# Fitting a nanobody to a helix-turn-helix regulator

An acidic protein surface poses a chemical problem: its carboxylates are well served by water, and a binder must replace whatever water it displaces while fitting the nonpolar groups nearby. Here the target is a helix-turn-helix transcriptional regulator from Actinomycetes, and the binder is a nanobody.

Target sequence: MSTTVEPLTVTARRWAHGWELIISEDDATQVRSLAHARQQVRDYLDTIDPDTDHSEVEIRLIPEEGADQIEQARRARQEAEAAEAQAAQAIREVVADLRHRRGYSITDTAALLGLSRGRISQLEQARSRAA

Starting nanobody: QVQLVESGGGLVQAGGSLRLSCAASGSNFSIIVMGWYRQAPGKQRELVAVINNRGKTNYADSVEGRSTISSDNAKNTVYLQLSSLKPEDTAVYYCNAKIRDLDSGGERPRYWGQGTQVTVSS

Co-folded model of the target and the binder:
Amino acid sequence: MSTTVEPLTVTARRWAHGWELIISEDDATQVRSLAHARQQVRDYLDTIDPDTDHSEVEIRLIPEEGADQIEQARRARQEAEAAEAQAAQAIREVVADLRHRRGYSITDTAALLGLSRGRISQLEQARSRAA
Amino acid sequence: QVQLVESGGGLVQAGGSLRLSCAASGSNFSIIVMGWYRQAPGKQRELVAVINNRGKTNYADSVEGRSTISSDNAKNTVYLQLSSLKPEDTAVYYCNAKIRDLDSGGERPRYWGQGTQVTVSS
């Protein structure tokens, strides 16, 4: 988490024979296919700024057209992933409370949560390793 | 202050070749990277080729195989050989240099030349 760096935003502009990759007002490069765009940008940066390591730079490609729709979809996916992580954490905490603080059996805990006994055991096992 | 002086542009027939030169001059600087960008009417400026002070190069896909960038580090000069020229290579070609400013303790400013016209006729 503390090693996460800010993504470099690169604007992709469609033209007759490929894509222009706009990094800043003064920095741009090109590819024929966006499949190679991230590597081309890294190679460009390595050439113009050789004293900086670009191997771990996260590159976010944003098309000049359709960017709003792509960003909306990305944000929605991010929010869903966060909600899933929060739900998973909440379930682990409830299992820990029911099983260990309140002393309910695995069978009763499974019935209360609508989960299998095996799932309760997995959730306890994951909590024990994380602790 | 660094100045860039381009030369070698002009009119050439399709299929022909041109060699562009760009010399950097000034005091208390060293070159990090030099190269060439171009701008055709109604288009954004785009990369052609760059070469850094260790000889690493980067080319735009549109000119790869038809261009060669080289440098003479002792003269702070970069050369771009263009071959198999096509009418779509018609543009103003701008020299660009990123330098280390030895007076400023590590600032790395960029300089642009005035541009040289390359026109490819059919």
């Amino acid at each position: 988490m503390s090693t996460t760096v800010e993504p470099l935003t690169v604007t992709a502009r469609r033209w007759a024979h490929g894509w222009e990759l706009i990094i800043s007002e003064d920095d741009a490069t090109q590819v024929r296919s966006l499949a190679h765009a991230r590597q081309q940008v890294r190679d460009y940066l390595d050439t113009i700024d050789p004293d900086t390591d670009h191997s771990e730079v996260e590159i976010r490609l944003i098309p000049e057209e359709g960017a709003d729709q792509i960003e909306q979809a990305r944000r929605a996916r991010q929010e869903a992933e966060a909600a899933e992580a929060q739900a998973a954490q909440a379930i682990r905490e409830v299992v820990a409370d029911l099983r260990h603080r309140r002393g309910y059996s695995i069978t009763d805990t499974a019935a209360l949560l609508g989960l299998s006994r095996g799932r309760i055991s997995q959730l306890e096992q994951a909590r024990s390793r994380a602790a | 202050q660094v100045q860039l002086v381009e030369s070698g542009g002009g009119l050439v027939q399709a299929g022909g070749s041109l060699r562009l030169s760009c010399a950097a001059s000034g005091s208390n600087f060293s070159i990090i990277v030099m190269g060439w960008y171009r701008q055709a009417p109604g288009k954004q400026r785009e990369l052609v080729a760059v070469i850094n002070n260790r000889g690493k190069t980067n080319y735009a896909d549109s000119v790869e195989g038809r261009s060669t960038i080289s440098s003479d580090n002792a003269k702070n000069t970069v050369y771009l050989q263009l071959s198999s020229l096509k009418p779509e290579d018609t543009a103003v070609y701008y020299c660009n240099a990123k330098i280390r400013d030895l007076d400023s303790g590590g600032e790395r400013p960029r300089y642009w030349g005035q541009g040289t016209q390359v026109t490819v006729s059919s």

All structures and outcomes are computed, with each effect judged from a predicted interface rather than measured. Numbering runs sequentially along each chain, not by an antibody scheme. Substitutions are always in the binder, and each candidate is compared with the baseline, the best design so far. The starting nanobody has no reliably modelled position on the target, so its contacts are unknown.

## Lys56→Pro and Asn58→Ile

How would binding shift with these CDR2 substitutions?

Prediction: It would likely weaken. The placement stays uncertain. Proline restricts the backbone and isoleucine removes a polar amide, but no contacts show whether either matters.

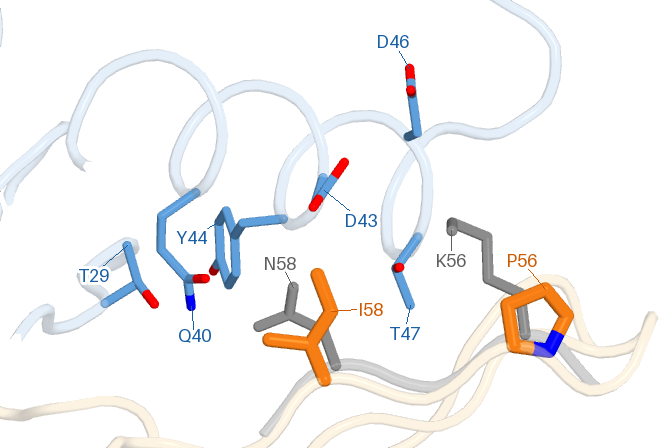
Lys56→Pro and Asn58→Ile near target Thr29, Gln40, Asp43, Tyr44, Asp46 and Thr47, with old side chains gray, new ones orange and target residues blue. Only one of the repeated predictions is pictured each time, with dashes for its possible hydrogen bonds; a bond that most other predictions lack is treated as absent in the text.

## Ile51→His, Arg108→Val and Arg110→Asp

How does this candidate, altered in CDR2 and CDR3, compare with the baseline in affinity?

Prediction: It falls short, again without a dependable pose. Losing two positive charges and adding a negative one may suit an acidic target poorly.

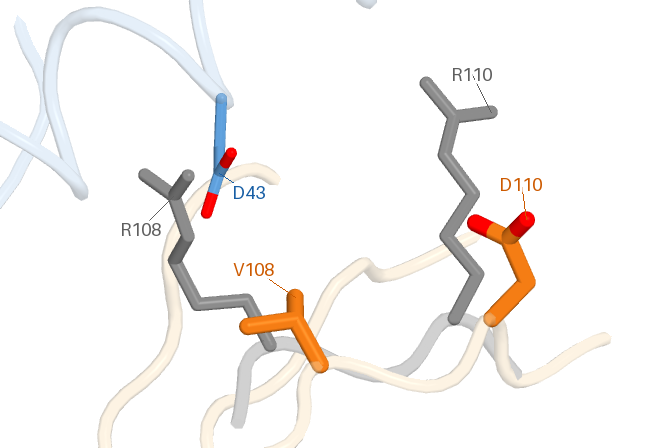
Arg108→Val and Arg110→Asp with target Asp43, the old binder laid onto the new pose.

## Val33→Tyr and Arg110→Ser

Is binding better with a larger side chain in CDR1 and a smaller, neutral one in CDR3?

Prediction: No, it is worse. No trustworthy contacts emerge to explain why.

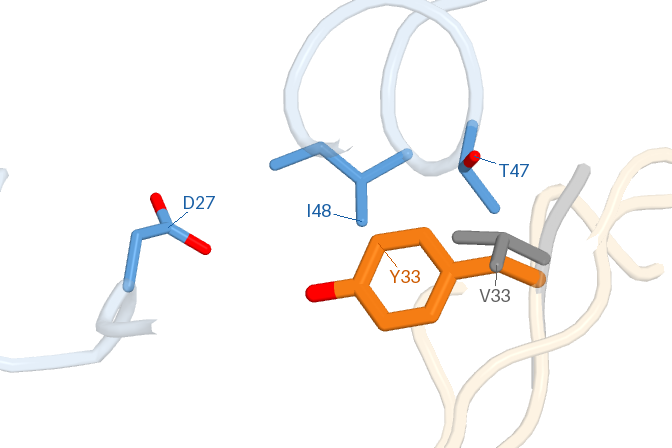
Val33→Tyr beside target Asp27, Thr47 and Ile48.

## Ile32→Leu, Val50→Thr and Asn52→Gln

What happens to binding with these modest changes to CDR1 and CDR2?

Prediction: It probably weakens. The complex remains poorly defined, leaving the cause open.

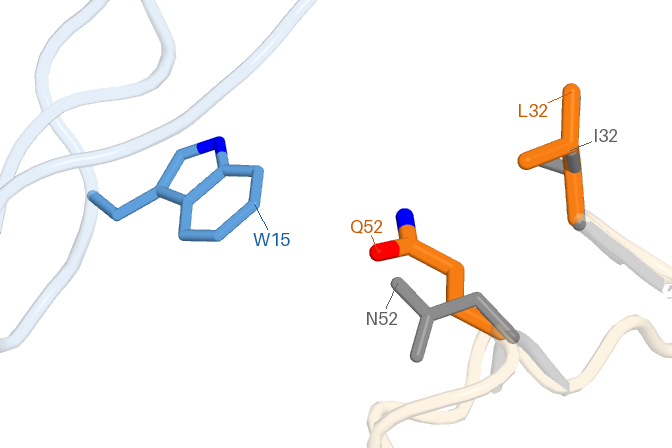
Asn52→Gln and Ile32→Leu with target Trp15, the old binder laid onto the new pose.

## Ile32→Trp and Asn58→Asp

How does a candidate with more CDR1 bulk and an acid in CDR2 measure up?

Prediction: It trails the baseline and finds no settled position. Charge repulsion is plausible but unproven. The starting sequence remains the baseline.

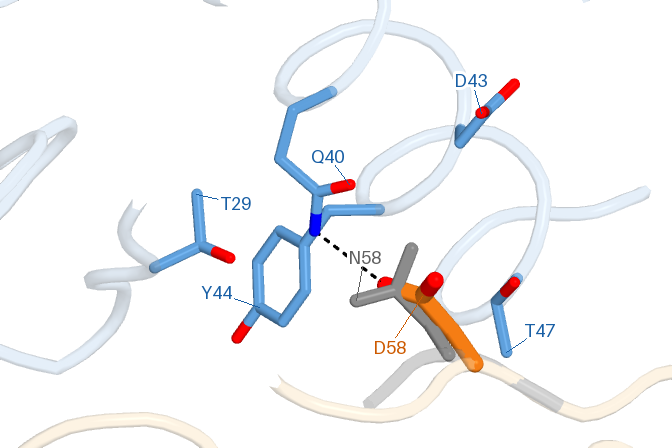
Asn58→Asp beside target Thr29, Gln40, Asp43, Tyr44 and Thr47.

## Val50→Met, Lys98→Arg and Arg110→His

Is binding better after lengthening position 50 in CDR2 and exchanging these CDR3 residues?

Prediction: Better, yes, and a credible pose appears. Met50 lies against target Tyr44, Thr47 and Ile48. Arg98 hydrogen-bonds to the backbone of target Ile48, while His110 touches target Asp26 and hydrogen-bonds to Asp27. Flexible methionine plausibly fills a nonpolar patch with polar support nearby, though the contributions cannot be separated. All three enter the baseline.

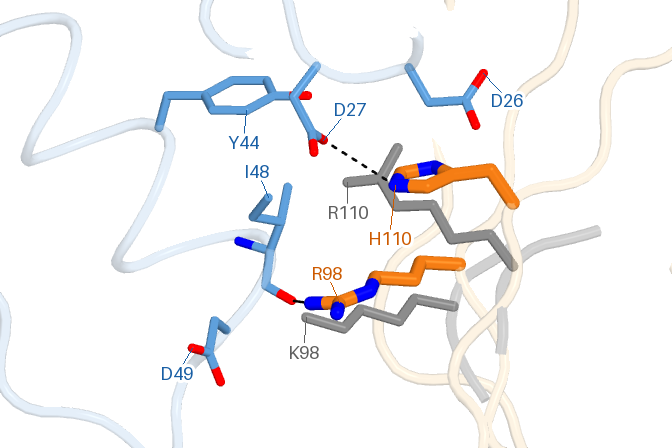
Arg110→His and Lys98→Arg near target Asp26, Asp27, Tyr44, Ile48 and Asp49.

## Ile32→Val and Asn52→Phe

Ile32 touches target Pro50, and Asn52 rests against target Thr47, hydrogen-bonding to its backbone. How would binding shift on replacing both?

Prediction: It would likely weaken sharply, and the pose becomes unreliable. Phenylalanine cannot supply the amide's hydrogen bond and may crowd the site, although the shorter Val32 could contribute.

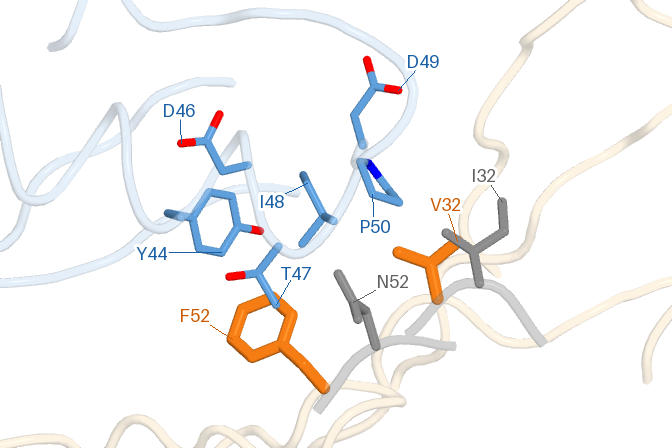
Asn52→Phe and Ile32→Val near target Tyr44, Asp46, Thr47, Ile48, Asp49 and Pro50.

## Val33→Tyr and Arg108→Lys

Val33 contacts target Ile48, and Arg108 forms a salt bridge with target Asp49. How does this candidate compare with the baseline?

Prediction: It falls short and loses its defined placement. Tyrosine may be too large beside target Ile48, or lysine may reproduce the salt bridge poorly.

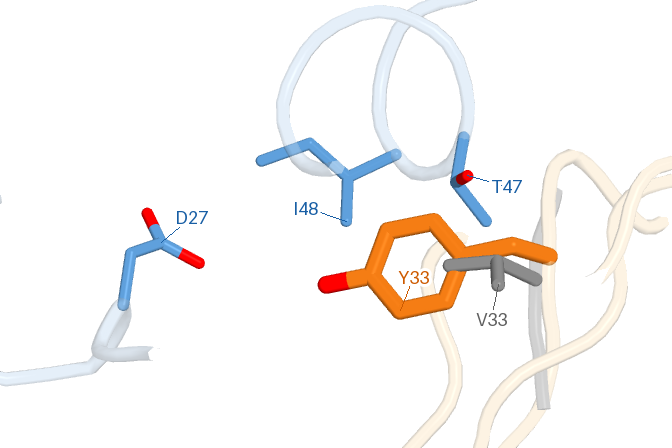
Val33→Tyr with target Asp27, Thr47 and Ile48.

## Met50→Lys, Arg54→Val and Arg98→Tyr

Met50 covers the nonpolar patch, and Arg98 bonds to the target backbone. Arg54, in CDR2, touches target Pro50, bonds to its backbone and pairs with target Asp51. Is binding better with all three replaced?

Prediction: No, it is far worse, with no convincing pose. Putting a charge on the patch while removing two arginines from an acidic surface offers several possible causes.

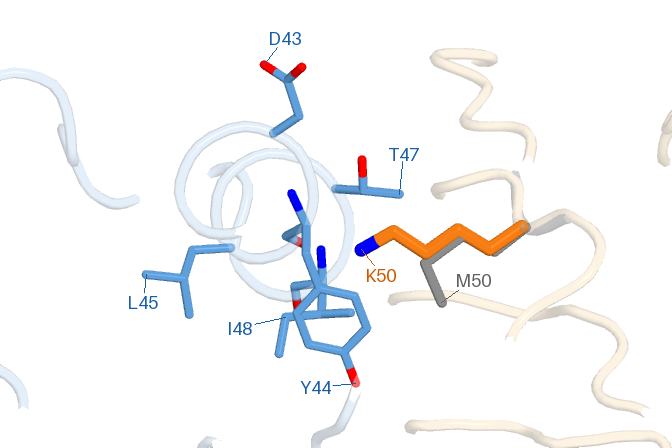
Met50→Lys near target Asp43, Tyr44, Leu45, Thr47 and Ile48, the candidate laid onto the earlier design's pose.

## Asn58→Tyr and Pro109→Glu

Asn58 touches target Thr47 and hydrogen-bonds to target Gln40 and the Asp43 backbone. Pro109, in CDR3, has no persistent contact. How would binding respond?

Prediction: It would probably strengthen greatly. Tyr58 spreads across target Thr29, Gln40, Asp43, Tyr44 and Thr47, hydrogen-bonding to Thr29 and Gln40. Binder framework residues Leu47 and Asp61 gain contacts, while Tyr37 loses hydrogen bonds and Ile32 loosens from target Pro50.

The broad ring is the likelier cause, since Glu109 also makes no steady contact, but an effect on loop shape is possible. Both substitutions are kept.

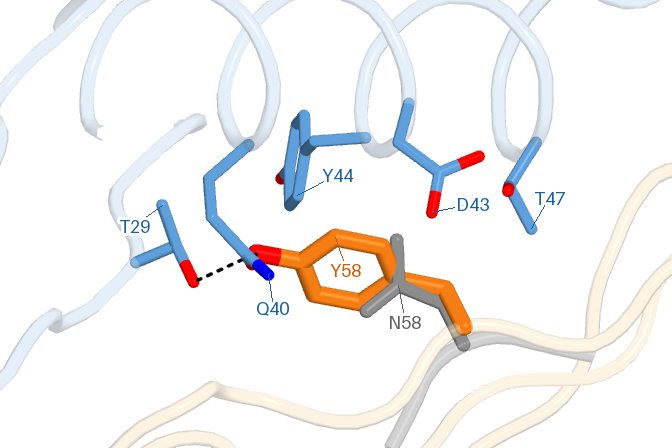
Asn58→Tyr against target Thr29, Gln40, Asp43, Tyr44 and Thr47.

## Ile32→Ser and Tyr58→Phe

Ile32 now only grazes target Ile48 and Pro50, while Tyr58 provides both ring contacts and hydrogen bonds. How does this candidate compare in affinity?

Prediction: It outperforms the baseline. Phe58 keeps the ring contacts without the hydrogen bonds, and Ser32 has no lasting contact. Binder Tyr59 gains a backbone hydrogen bond to target Gln40, while Arg54 and Arg98 lose bonds to the target backbone.

The hydroxyl at 58 therefore seems dispensable, though either substitution could account for the gain. Both are carried forward.

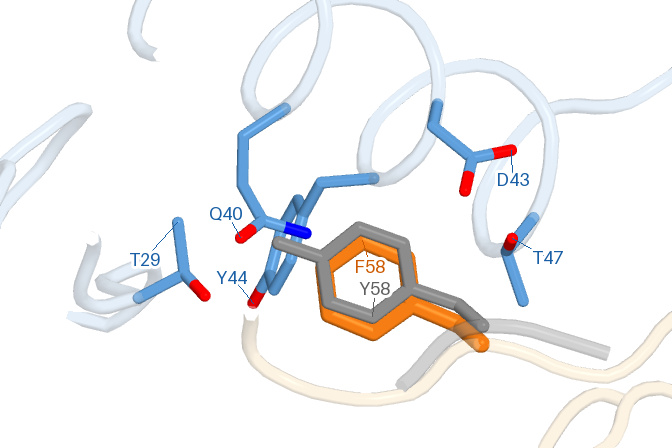
Tyr58→Phe against target Thr29, Gln40, Asp43, Tyr44 and Thr47.

## Met50→Val, Arg54→Asn and Arg98→Lys

Met50 still covers its patch, and Arg54 pairs with target Asp51. Arg98 now forms a salt bridge with target Asp27, hydrogen-bonds to Tyr44 and touches Ile48. Is binding better with shorter side chains at all three?

Prediction: No, it is much worse, and the placement becomes uncertain. Valine probably underfills the patch, asparagine cannot form a salt bridge, and lysine offers fewer hydrogen-bond donors.

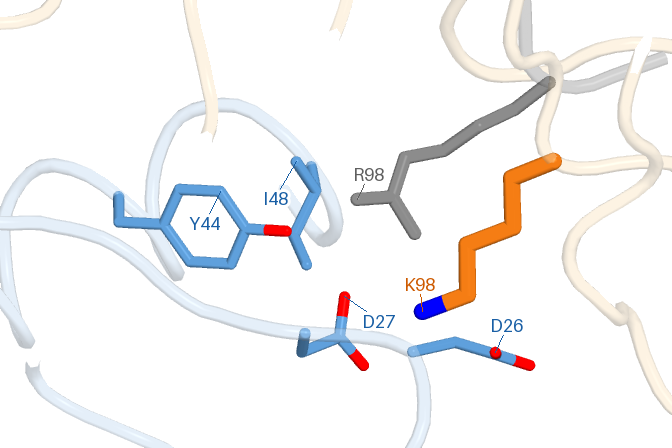
Arg98→Lys near target Asp26, Asp27, Tyr44 and Ile48.

## Arg54→Lys and Arg98→Lys

These arginines pair with target Asp51 and Asp27, respectively. How would binding shift with lysines carrying the same charges?

Prediction: It would likely weaken. Lys54 preserves the salt bridge and the contact with target Pro50. Lys98 still touches target Ile48 but loses Asp27 and Tyr44, and binder residues 56, 58 and 59 each lose an interaction.

Position 98 thus appears to need arginine's branched guanidinium, which can engage two partners at once. The milder decline than the previous candidate's suggests that Met50, the charge at 54, or both also matter.

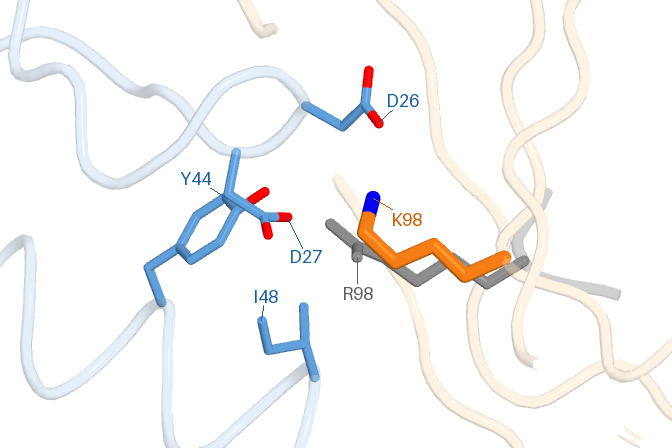
Arg98→Lys beside target Asp26, Asp27, Tyr44 and Ile48.

## Val33→Met, Arg98→Trp and His110→Tyr

Val33 touches target Ile48, Arg98 links target Asp27 and Tyr44, and His110 meets target Asp26 and bonds to its backbone. How does this bulkier candidate compare?

Prediction: It falls far short, without a reliable pose. Tryptophan cannot replace the salt bridge, and any of the three may cause crowding.

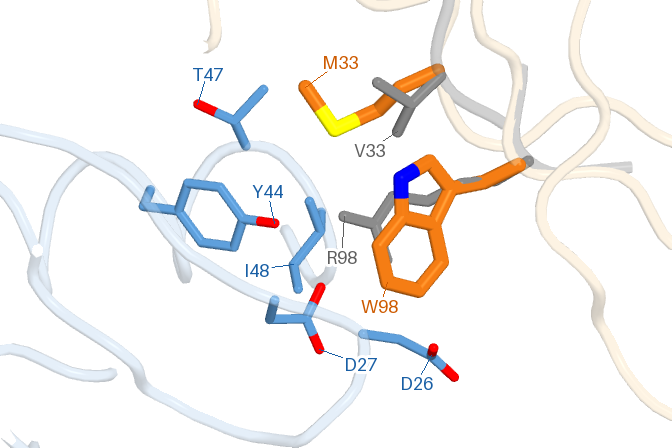
Arg98→Trp and Val33→Met near target Asp26, Asp27, Tyr44, Thr47 and Ile48, the candidate laid onto the earlier design's pose.

## Asn52→Asp and Tyr59→Gly

In CDR2, Asn52 bonds to the backbone of target Thr47, and Tyr59 uses its own backbone to bond to target Gln40. Is binding better after these substitutions?

Prediction: No, it is far worse, and the complex loses definition. Aspartate lacks the amide's donor and brings negative charge near target Asp46. Glycine may also loosen the binder's backbone.

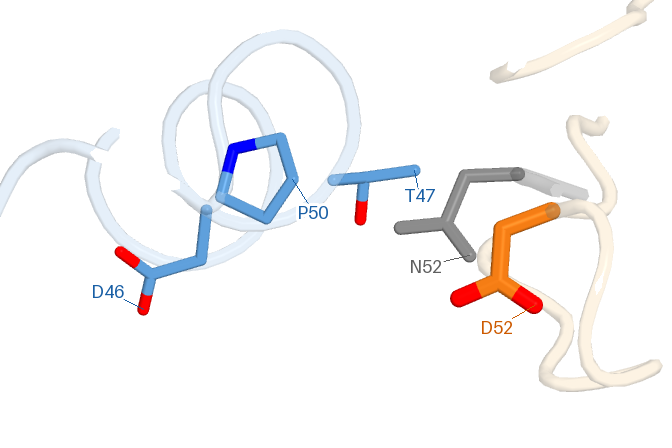
Asn52→Asp near target Asp46, Thr47 and Pro50.

## Phe58→Trp and His110→Asp

Phe58 lies across the target's helix and adjoining strand, and His110 meets target Asp26. What would a larger ring and an acid do to binding?

Prediction: They would likely weaken it greatly, leaving no dependable pose. Tryptophan may overfill its site, and Asp110 may be repelled by target Asp26 and Asp27.

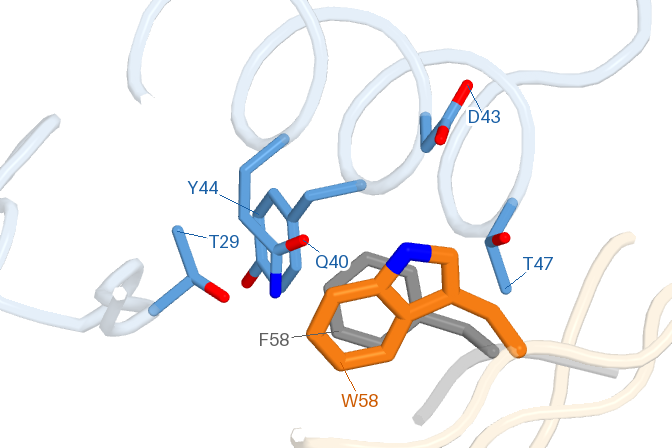
Phe58→Trp against target Thr29, Gln40, Asp43, Tyr44 and Thr47.

## Asn52→Tyr and Phe58→Tyr

Both existing residues touch target Thr47, with Asn52 also bonding to its backbone. How does a candidate with tyrosine at each compare?

Prediction: It falls well below the baseline and cannot be placed with confidence. Tyr58 is accommodated in an earlier baseline, so suspicion rests on Tyr52, which may be too bulky for the amide's position.

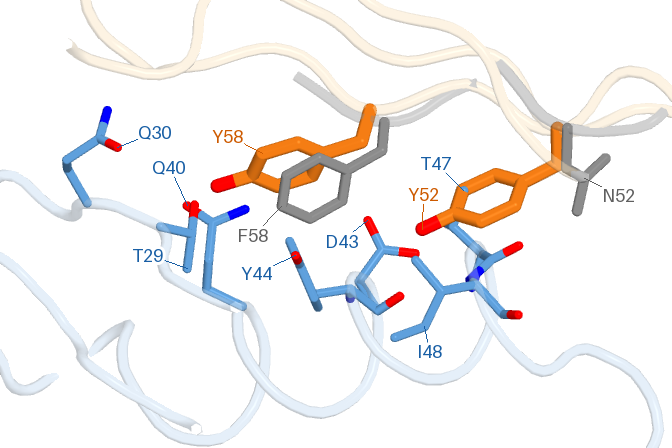
Phe58→Tyr and Asn52→Tyr near target Thr29, Gln30, Gln40, Asp43, Tyr44, Thr47 and Ile48, the candidate laid onto the earlier design's pose.

## The resulting design

The best design combines Ile32→Ser, Val50→Met, Asn58→Phe, Lys98→Arg, Pro109→Glu and Arg110→His. It is predicted to bind far better than the start, with moderate confidence in the interface.

Final nanobody: QVQLVESGGGLVQAGGSLRLSCAASGSNFSISVMGWYRQAPGKQRELVAMINNRGKTFYADSVEGRSTISSDNAKNTVYLQLSSLKPEDTAVYYCNARIRDLDSGGEREHYWGQGTQVTVSS

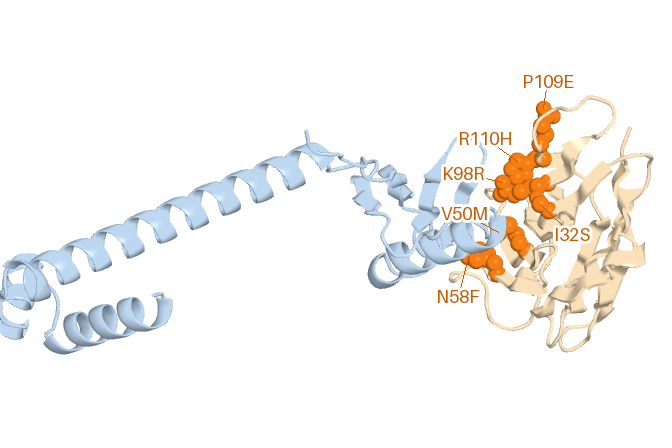
The whole final complex, with the target pale blue, the binder pale orange and side chains that differ from the start as orange spheres.

## What this target wants

The predictions favor nonpolar cover for the target helix bearing Tyr44, Thr47 and Ile48: flexible methionine at binder position 50, phenylalanine or tyrosine at 58, and compact valine at 33.

Around that center, they favor arginine at binder position 98 for target Asp27 and Tyr44, a positive charge at 54 for target Asp51, histidine at 110 beside target Asp26, and asparagine at 52 for the target Thr47 backbone. Binder framework residues Leu47, Asp61 and Ser62 add backbone hydrogen bonds to target Gln30, though no candidate varies them.

The predictions argue against acids or aromatic rings at 52, aspartate at 110, larger side chains at 33, tryptophan at 58, and replacing Met50 or Arg98, even with lysine at 98. Because every candidate changes several residues, each preference remains an inference.